The target is a pentapeptide repeat-containing protein from the Terrabacteria group.

Target sequence: MANQQHYSILNHGVSLWNLWRKEHPDILPDLSGLILIKANLNRANLSRADLNRASLSRIDLSESNLSEANLSGAILYRANLNQTNLSKADLSLAFLVRSELIRANLRGASLKGANLSKVDLYSADLMFADLNGTDLSEANLSGACLNGSFLYRANLAYADLSDANLSGAILDEANLRGAIYAQEQFSRAKSYVNIIR

Starting nanobody, numbered sequentially along the chain: QVQLQESGGGLVQAGGSLRLSCAASGYTGIPLLTAWYRQAPGKEREFVAAIDLDGNTGYADSVKGRFTISRDNAKNTVYLQMNSLKPEDTAVYYCAALLADPYTVDEYWGQGTQVTVSS

This is the structural model for those sequences.
């Protein structure tokens, strides 16, 4: 359950929230289980916030800082996460179906078992991200940086990987049926044993 | 096939109450999220209330303290109790459910039910 004082501050708007974060850097926000459907949190400082299992459908988090946030099990259906800093965030088991993450920073994030089907990850930075068992079916990953990422058993069926960087990635047992890619992209991967074509 | 059916709308005097129902068929289990939205003529559809899989509830500021969302799992039905109704609550009310099955996660919508609050 979210801390009610933290929720009250957030409800007064992003400017007050960001000022409070600046004035209290040692306080980690507890926003767990909160329902913020269609809220506008553009440019909010939510770094290291606990948003475990929060319901954030259609939220605008564009240009926000969610670095190191706990978003495990969160519902982000159709969320706007364009240009969001999600570096090292925990998105394990989250539902991001149909969300926009254009140019998002997901470097080192955990997306284990998350559902990112039909997401727009155009030019996103997924370097060193843990995508083991992630559903990326029908995702737009064109131009994404997947360097050193872990895609063991990821579902990339019908995903667009055009111009994605797979250098050092591990794609063992990934499903690539119907995906768009050039063969030379795999030559720089670390491993792609038993992929489904 | 999953279908959502809203009921309970109608005409009510200001200060009155209505209870809306959203019954799901073709789906067994508890939705990840069930939400009520409303749309007045010429306005964008806006969030009203939601209940998640864990039973957490959330409300738009405009309805807090007047509306209550609840769930009856045995009937696969979500309710919106609307008290102290105001003319500005006049809208078509839509139920939406975010459902997970083995193959997909997707959102389903009902057809809507009209609520009209007269002064």
């Amino acid at each position: 359950m979210a801390n009610q004082q933290h929720y009250s501050i957030l409800n007064h708007g992003v400017s007050l929230w960001n000022l409070w974060r600046k004035e209290h850097p040692d306080i980690l926000p507890d926003l767990s289980g909160l329902i913020l459907i269609k809220a506008n949190l553009n440019r909010a400082n939510l770094s290291r916030a606990d948003l475990n299992r929060a319901s954030l459908s259609r939220i605008d988090l564009s240009e926000s800082n969610l670095s190191e946030a706990n978003l495990s099990g969160a519902i982000l259906y159709r969320a706007n996460l364009n240009q969001t800093n999600l570096s090292k965030a925990d998105l394990s088991l989250a539902f991001l179906v149909r969300s926009e993450l254009i140019r998002a920073n997901l470097r080192g994030a955990s997306l284990k078992g998350a559902n990112l089907s039909k997401v727009d990850l155009y030019s996103a930075d997924l370097m060193f991200a843990d995508l083991n068992g992630t559903d990326l079916s029908e995702a737009n990953l064109s131009g994404a940086c997947l360097n050193g990422s872990f895609l063991y058993r990821a579902n990339l069926a019908y995903a667009d990987l055009s111009d994605a960087n797979l250098s050092g990635a591990i794609l063992d047992e990934a499903n690539l049926r119907g995906a768009i890619y050039a063969q030379e992209q795999f030559s720089r991967a670390k491993s792609y044993v038993n992929i489904i074509r | 096939q999953v279908q959502l059916q809203e009921s309970g709308g109608g005409l009510v005097q200001a200060g009155g109450s209505l209870r809306l129902s959203c019954a799901a068929s073709g789906y067994t289990g508890i939705p990840l999220l069930t939400a009520w939205y409303r749309q007045a003529p010429g306005k964008e559809r806006e969030f009203v209330a939601a209940i998640d899989l864990d039973g957490n509830t959330g409300y738009a500021d405009s309805v807090k303290g007047r509306f209550t969302i609840s769930r009856d799992n045995a009937k696969n039905t979500v309710y919106l109790q609307m008290n102290s109704l105001k003319p500005e609550d006049t809208a078509v009310y839509y139920c939406a459910a975010l459902l997970a099955d083995p193959y997909t996660v997707d959102e389903y919508w009902g057809q809507g039910t009209q609520v009209t609050v007269s002064s």

All structures and outcomes described here come from computation, and none has been measured in an experiment.

What happens when L32Q puts a polar side chain into the binder's CDR1, where leucine rests against the target's F95? The substitution is computed to be strongly unfavorable, and the nanobody can no longer be placed reliably on the target. Glutamine's amide is probably a poor partner for an aromatic ring that suits a hydrocarbon neighbor.

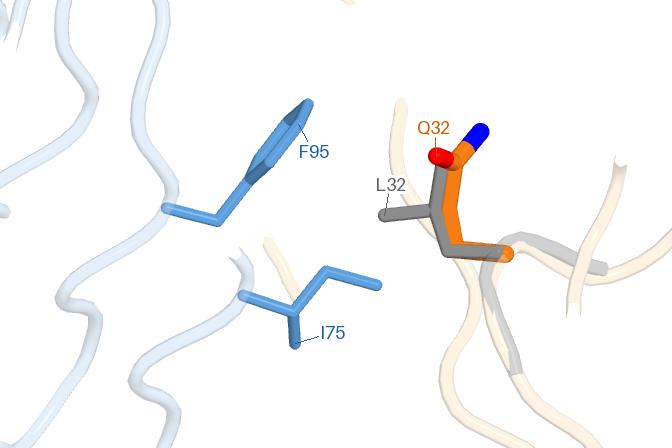
L32Q beside target I75 and F95, with the old side chain in gray, the new one in orange and target residues in blue. In every panel, a dashed line is a polar contact in that particular model; the text follows the consensus of the predictions, so the two can differ.

Can CDR3 use a shorter acid, E107D, where glutamate forms a salt bridge with target R58 and lies against target Y77? This trial is computed to be highly unfavorable, leaving no dependable model of the complex. Aspartate keeps the charge but has one methylene fewer, so it may be unable to serve both partners.

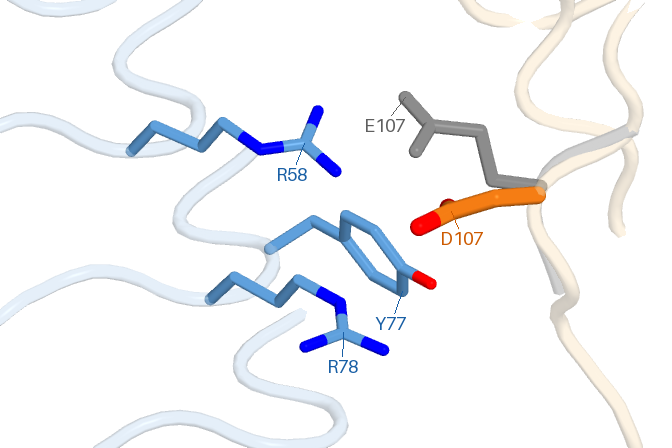
E107D with target R58, Y77 and R78.

Would a large aromatic ring suit CDR2, where N56 only grazes target M1, G33 and I35? N56W is computed to be very unfavorable. No convincing bound arrangement emerges, perhaps because tryptophan needs more room than this spot offers.

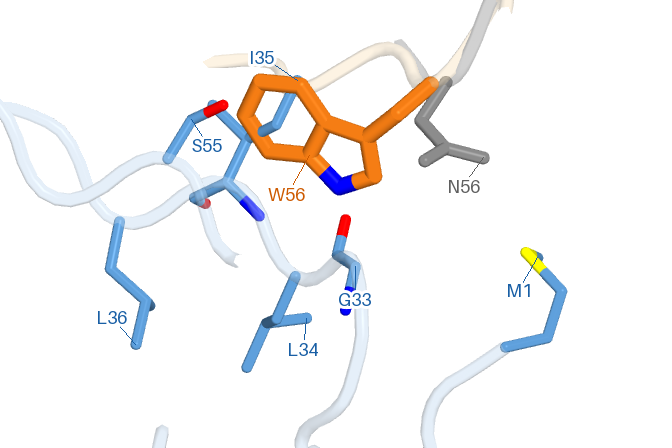
N56W near target M1, G33 and I35.

Does L53I matter, given that this CDR2 leucine has no lasting contact with the target? The substitution is computed to be favorable and enters the baseline, the best design so far, on which each new trial is built. Isoleucine makes no lasting contact either, so the contacts do not explain the gain.

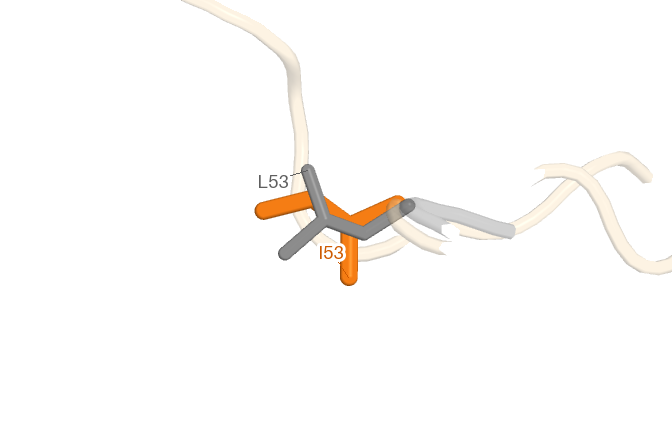
L53I, with no target residue near enough to be drawn.

How about L33V, which trims a CDR1 leucine that sits against target I37? The result is computed to be strongly unfavorable, and the binding geometry becomes uncertain. Valine is still hydrophobic, but it is shorter and branches closer to the backbone, so it probably cannot fill the same space.

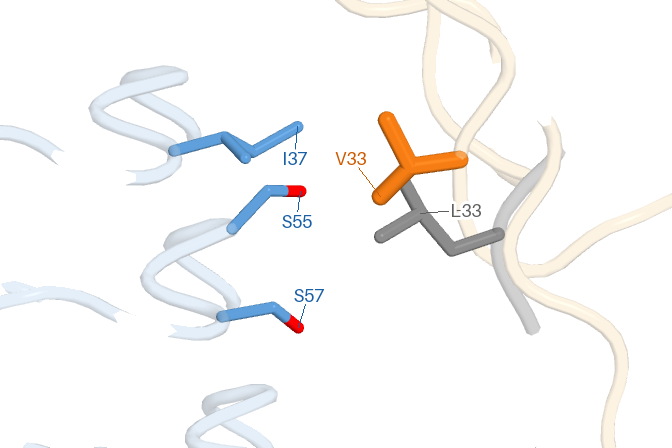
L33V with target I37, S55 and S57.

What does Y103E do, exchanging a ring for an acid at a CDR3 position with no persistent target contact? It is computed to be roughly neutral, and the baseline keeps its tyrosine. Glutamate finds no regular partner either, which may be why so different a side chain is tolerated.

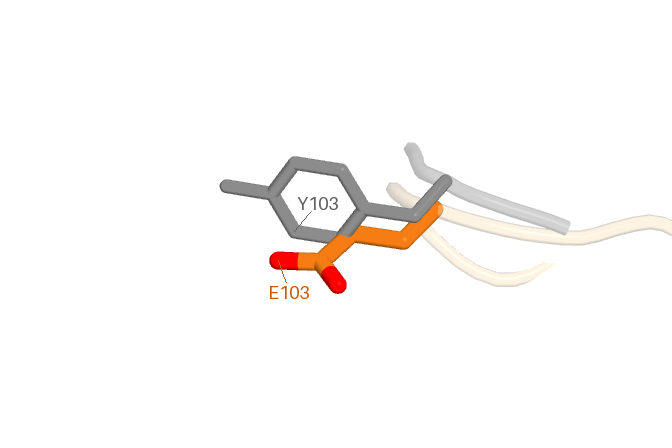
Y103E, with no target residue within drawing distance.

Can an acid stand in for the CDR3 valine that touches target F95 and V97? V105E is computed to be favorable and joins L53I in the baseline. The glutamate itself holds no steady contact, but binder L98 now reaches target F95, while binder D106 settles against target Y77 and forms a salt bridge with target R98. The benefit seems indirect: giving up one hydrophobic contact may let the loop sit better as a whole.

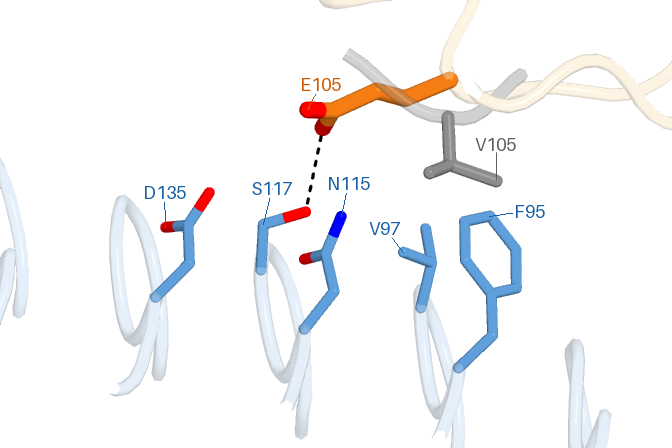
V105E among target F95, V97, N115, S117 and D135.

What if that glutamate, which lacks a steady partner, gives way to a hydrophobic residue through E105I? Against the baseline, this is computed to be highly unfavorable. Isoleucine contacts target F95, V97 and N115, but binder L98 loses target F95 and binder D106 no longer lies against target Y77. Like valine, it may hold the loop in a way that costs other residues their contacts.

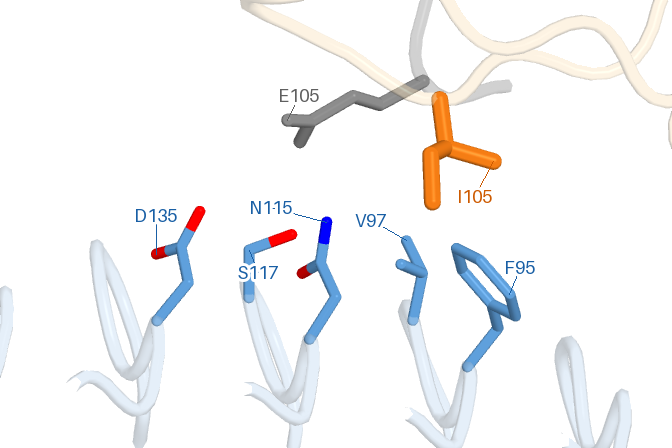
E105I among target F95, V97, N115, S117 and D135.

How does E107D fare in the present baseline, where glutamate still pairs with target R58 and leans on target Y77? Once more it is computed to be strongly unfavorable. Aspartate keeps the salt bridge, and binder N56 gains contact with target I35, but both position 107 and binder D106 lose their packing against Y77. This suggests that the charge pair alone is insufficient and that glutamate's length matters.

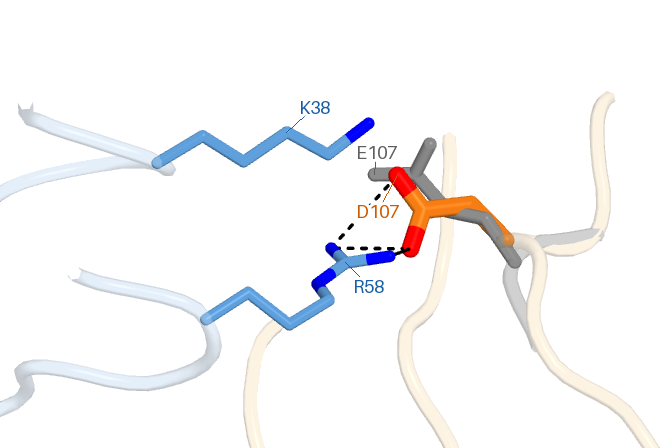
E107D with target K38 and R58.

Could arginine take over from the CDR3 leucine that contacts target Y77 and F95? L98R is computed to be very unfavorable, with no trustworthy placement of the binder. Arginine can stack on aromatic rings, but here its length and charge probably disrupt a compact hydrophobic contact.

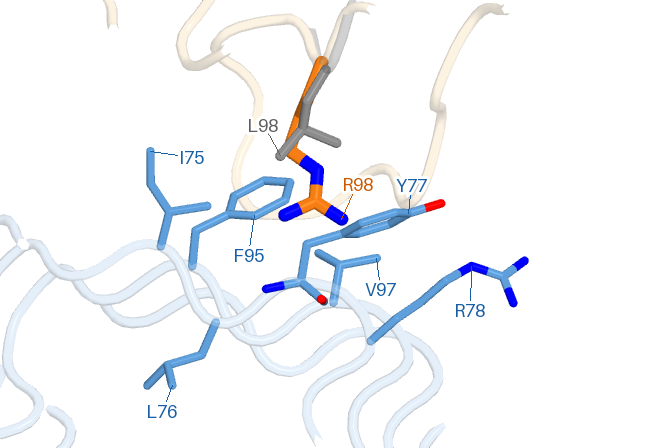
L98R near target I75, Y77, R78, F95 and V97.

What follows from G58Y, which adds a ring where a CDR2 glycine just brushes target I35? The effect is computed to be strongly unfavorable, and the complex is no longer predicted with confidence. Tyrosine may crowd the interface, or the backbone may depend on glycine's flexibility.

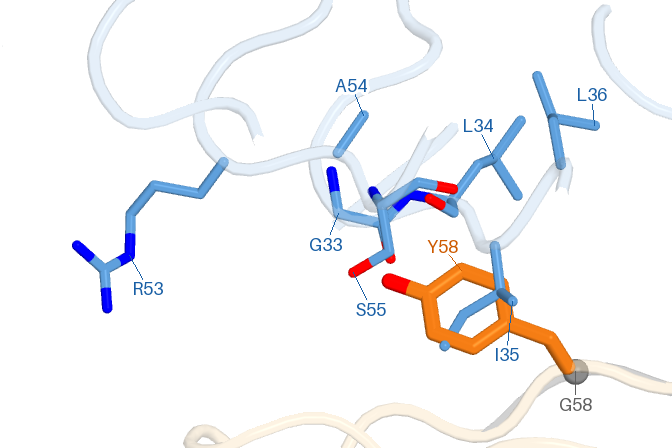
G58Y near target G33, I35, R53 and S55.

Would a long, uncharged side chain serve at binder E107, the partner of target R58 and Y77? E107M is computed to be highly unfavorable and yields no reliable bound structure. Methionine has the reach but cannot form a salt bridge. Taken with the aspartate trials, this implies that the position needs both length and negative charge.

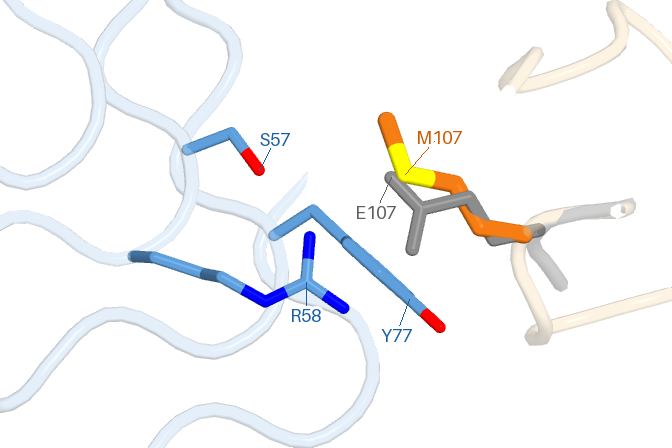
E107M with target S57, R58 and Y77.

Is leucine a match for CDR2's D52, which touches target I35 and hydrogen-bonds to target S55? D52L is computed to be very unfavorable, leaving the binder's position unresolved. Leucine might suit I35, but its side chain cannot hydrogen-bond to the serine, a likely reason for the loss.

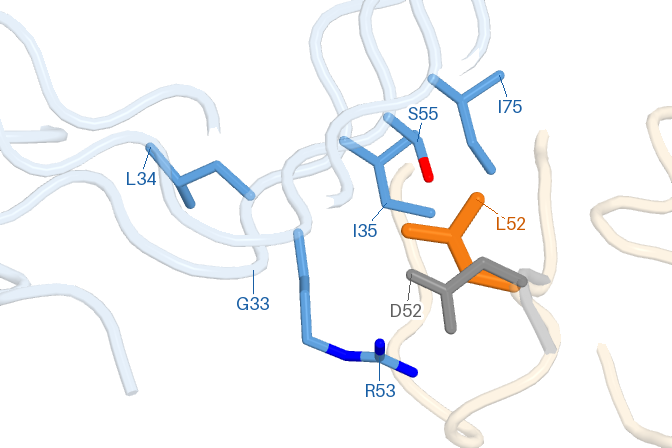
D52L near target I35, R53 and S55.

What about L32D, placing a small acid where the CDR1 leucine meets target F95? This substitution is computed to be strongly unfavorable, and no credible docking results. Burying a charge against a nonpolar ring is costly, and the outcomes for aspartate and glutamine both point to a need for hydrophobic contact here.

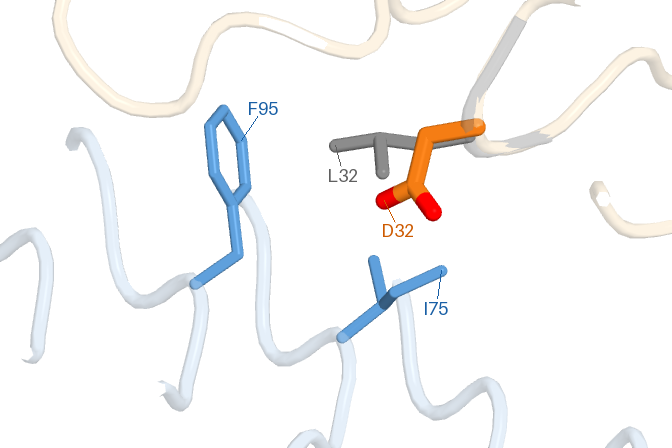
L32D beside target I75 and F95.

How does the design respond to D52N, turning the acid that contacts target I35 and S55 into an amide? The change is computed to be favorable and is carried into the baseline. Asparagine preserves both the I35 contact and the S55 hydrogen bond, although binder N56 loses its packing against target G33. Together with the leucine result, this suggests that the site prefers a small hydrogen-bonding group, and a neutral one may be easier to bury.

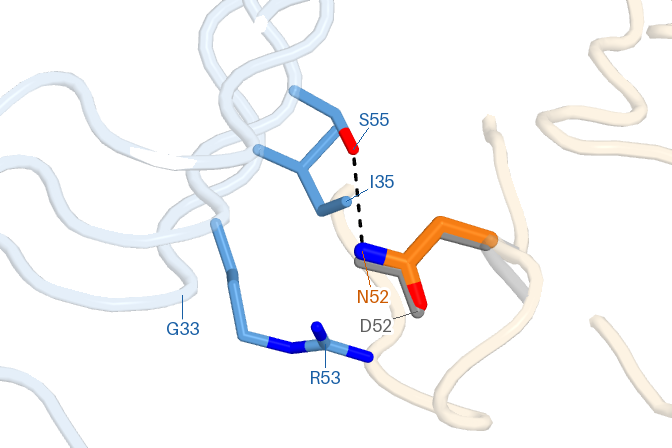
D52N with target G33, I35, R53 and S55.

The best design overall carries D52N, L53I and V105E. It is computed to be far more favorable than the start, and its interface is predicted with confidence.

Final sequence: QVQLQESGGGLVQAGGSLRLSCAASGYTGIPLLTAWYRQAPGKEREFVAAINIDGNTGYADSVKGRFTISRDNAKNTVYLQMNSLKPEDTAVYYCAALLADPYTEDEYWGQGTQVTVSS

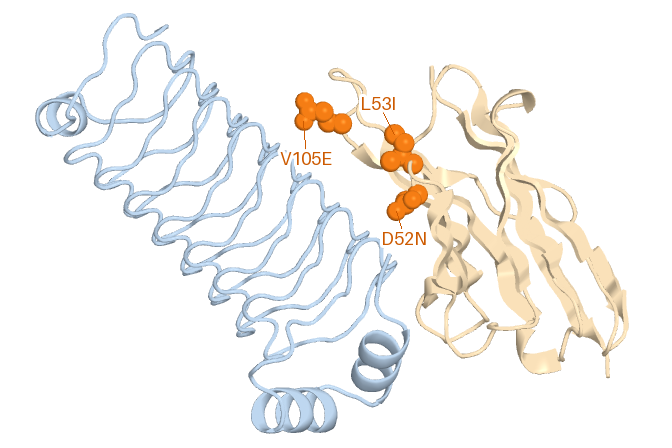
The whole final complex, with the target in pale blue, the binder in pale orange and the side chains that differ from the start as orange spheres.

The predictions favor a binder that covers this target's exposed hydrophobic loop residues with well-fitted nonpolar side chains. Binder L32 meets target F95, binder L98 meets target Y77 and F95, and binder L33 joins framework Y37 and F47 around target I37. Leucine is preferred over every alternative tried at binder positions 32, 33 and 98.

Polar contacts complete the modelled interface. Binder D54, D106 and E107 form salt bridges with target R53, R98 and R58, respectively, and the latter two acids also engage target Y77. Of these three, only position 107 is varied, and it favors glutamate's combination of reach and charge. Binder position 52 does best with a small, neutral hydrogen-bonding partner for target S55. Binder R45 and N56 hydrogen-bond to target K38 and G33 through backbone atoms, and binder K64 hydrogen-bonds to target Y7.

At binder position 105, glutamate is favored over valine or isoleucine, apparently because it lets the rest of CDR3 engage. In the final model it also hydrogen-bonds to target S117, though it lies near the like charge of target D135. Isoleucine is favored at binder position 53 for reasons the contacts do not reveal. On the binder, the predictions argue against polar or charged residues at 32 and 98, shorter side chains at 33 and 107, hydrophobic replacements at 52, 105 and 107, and bulky rings at 56 and 58.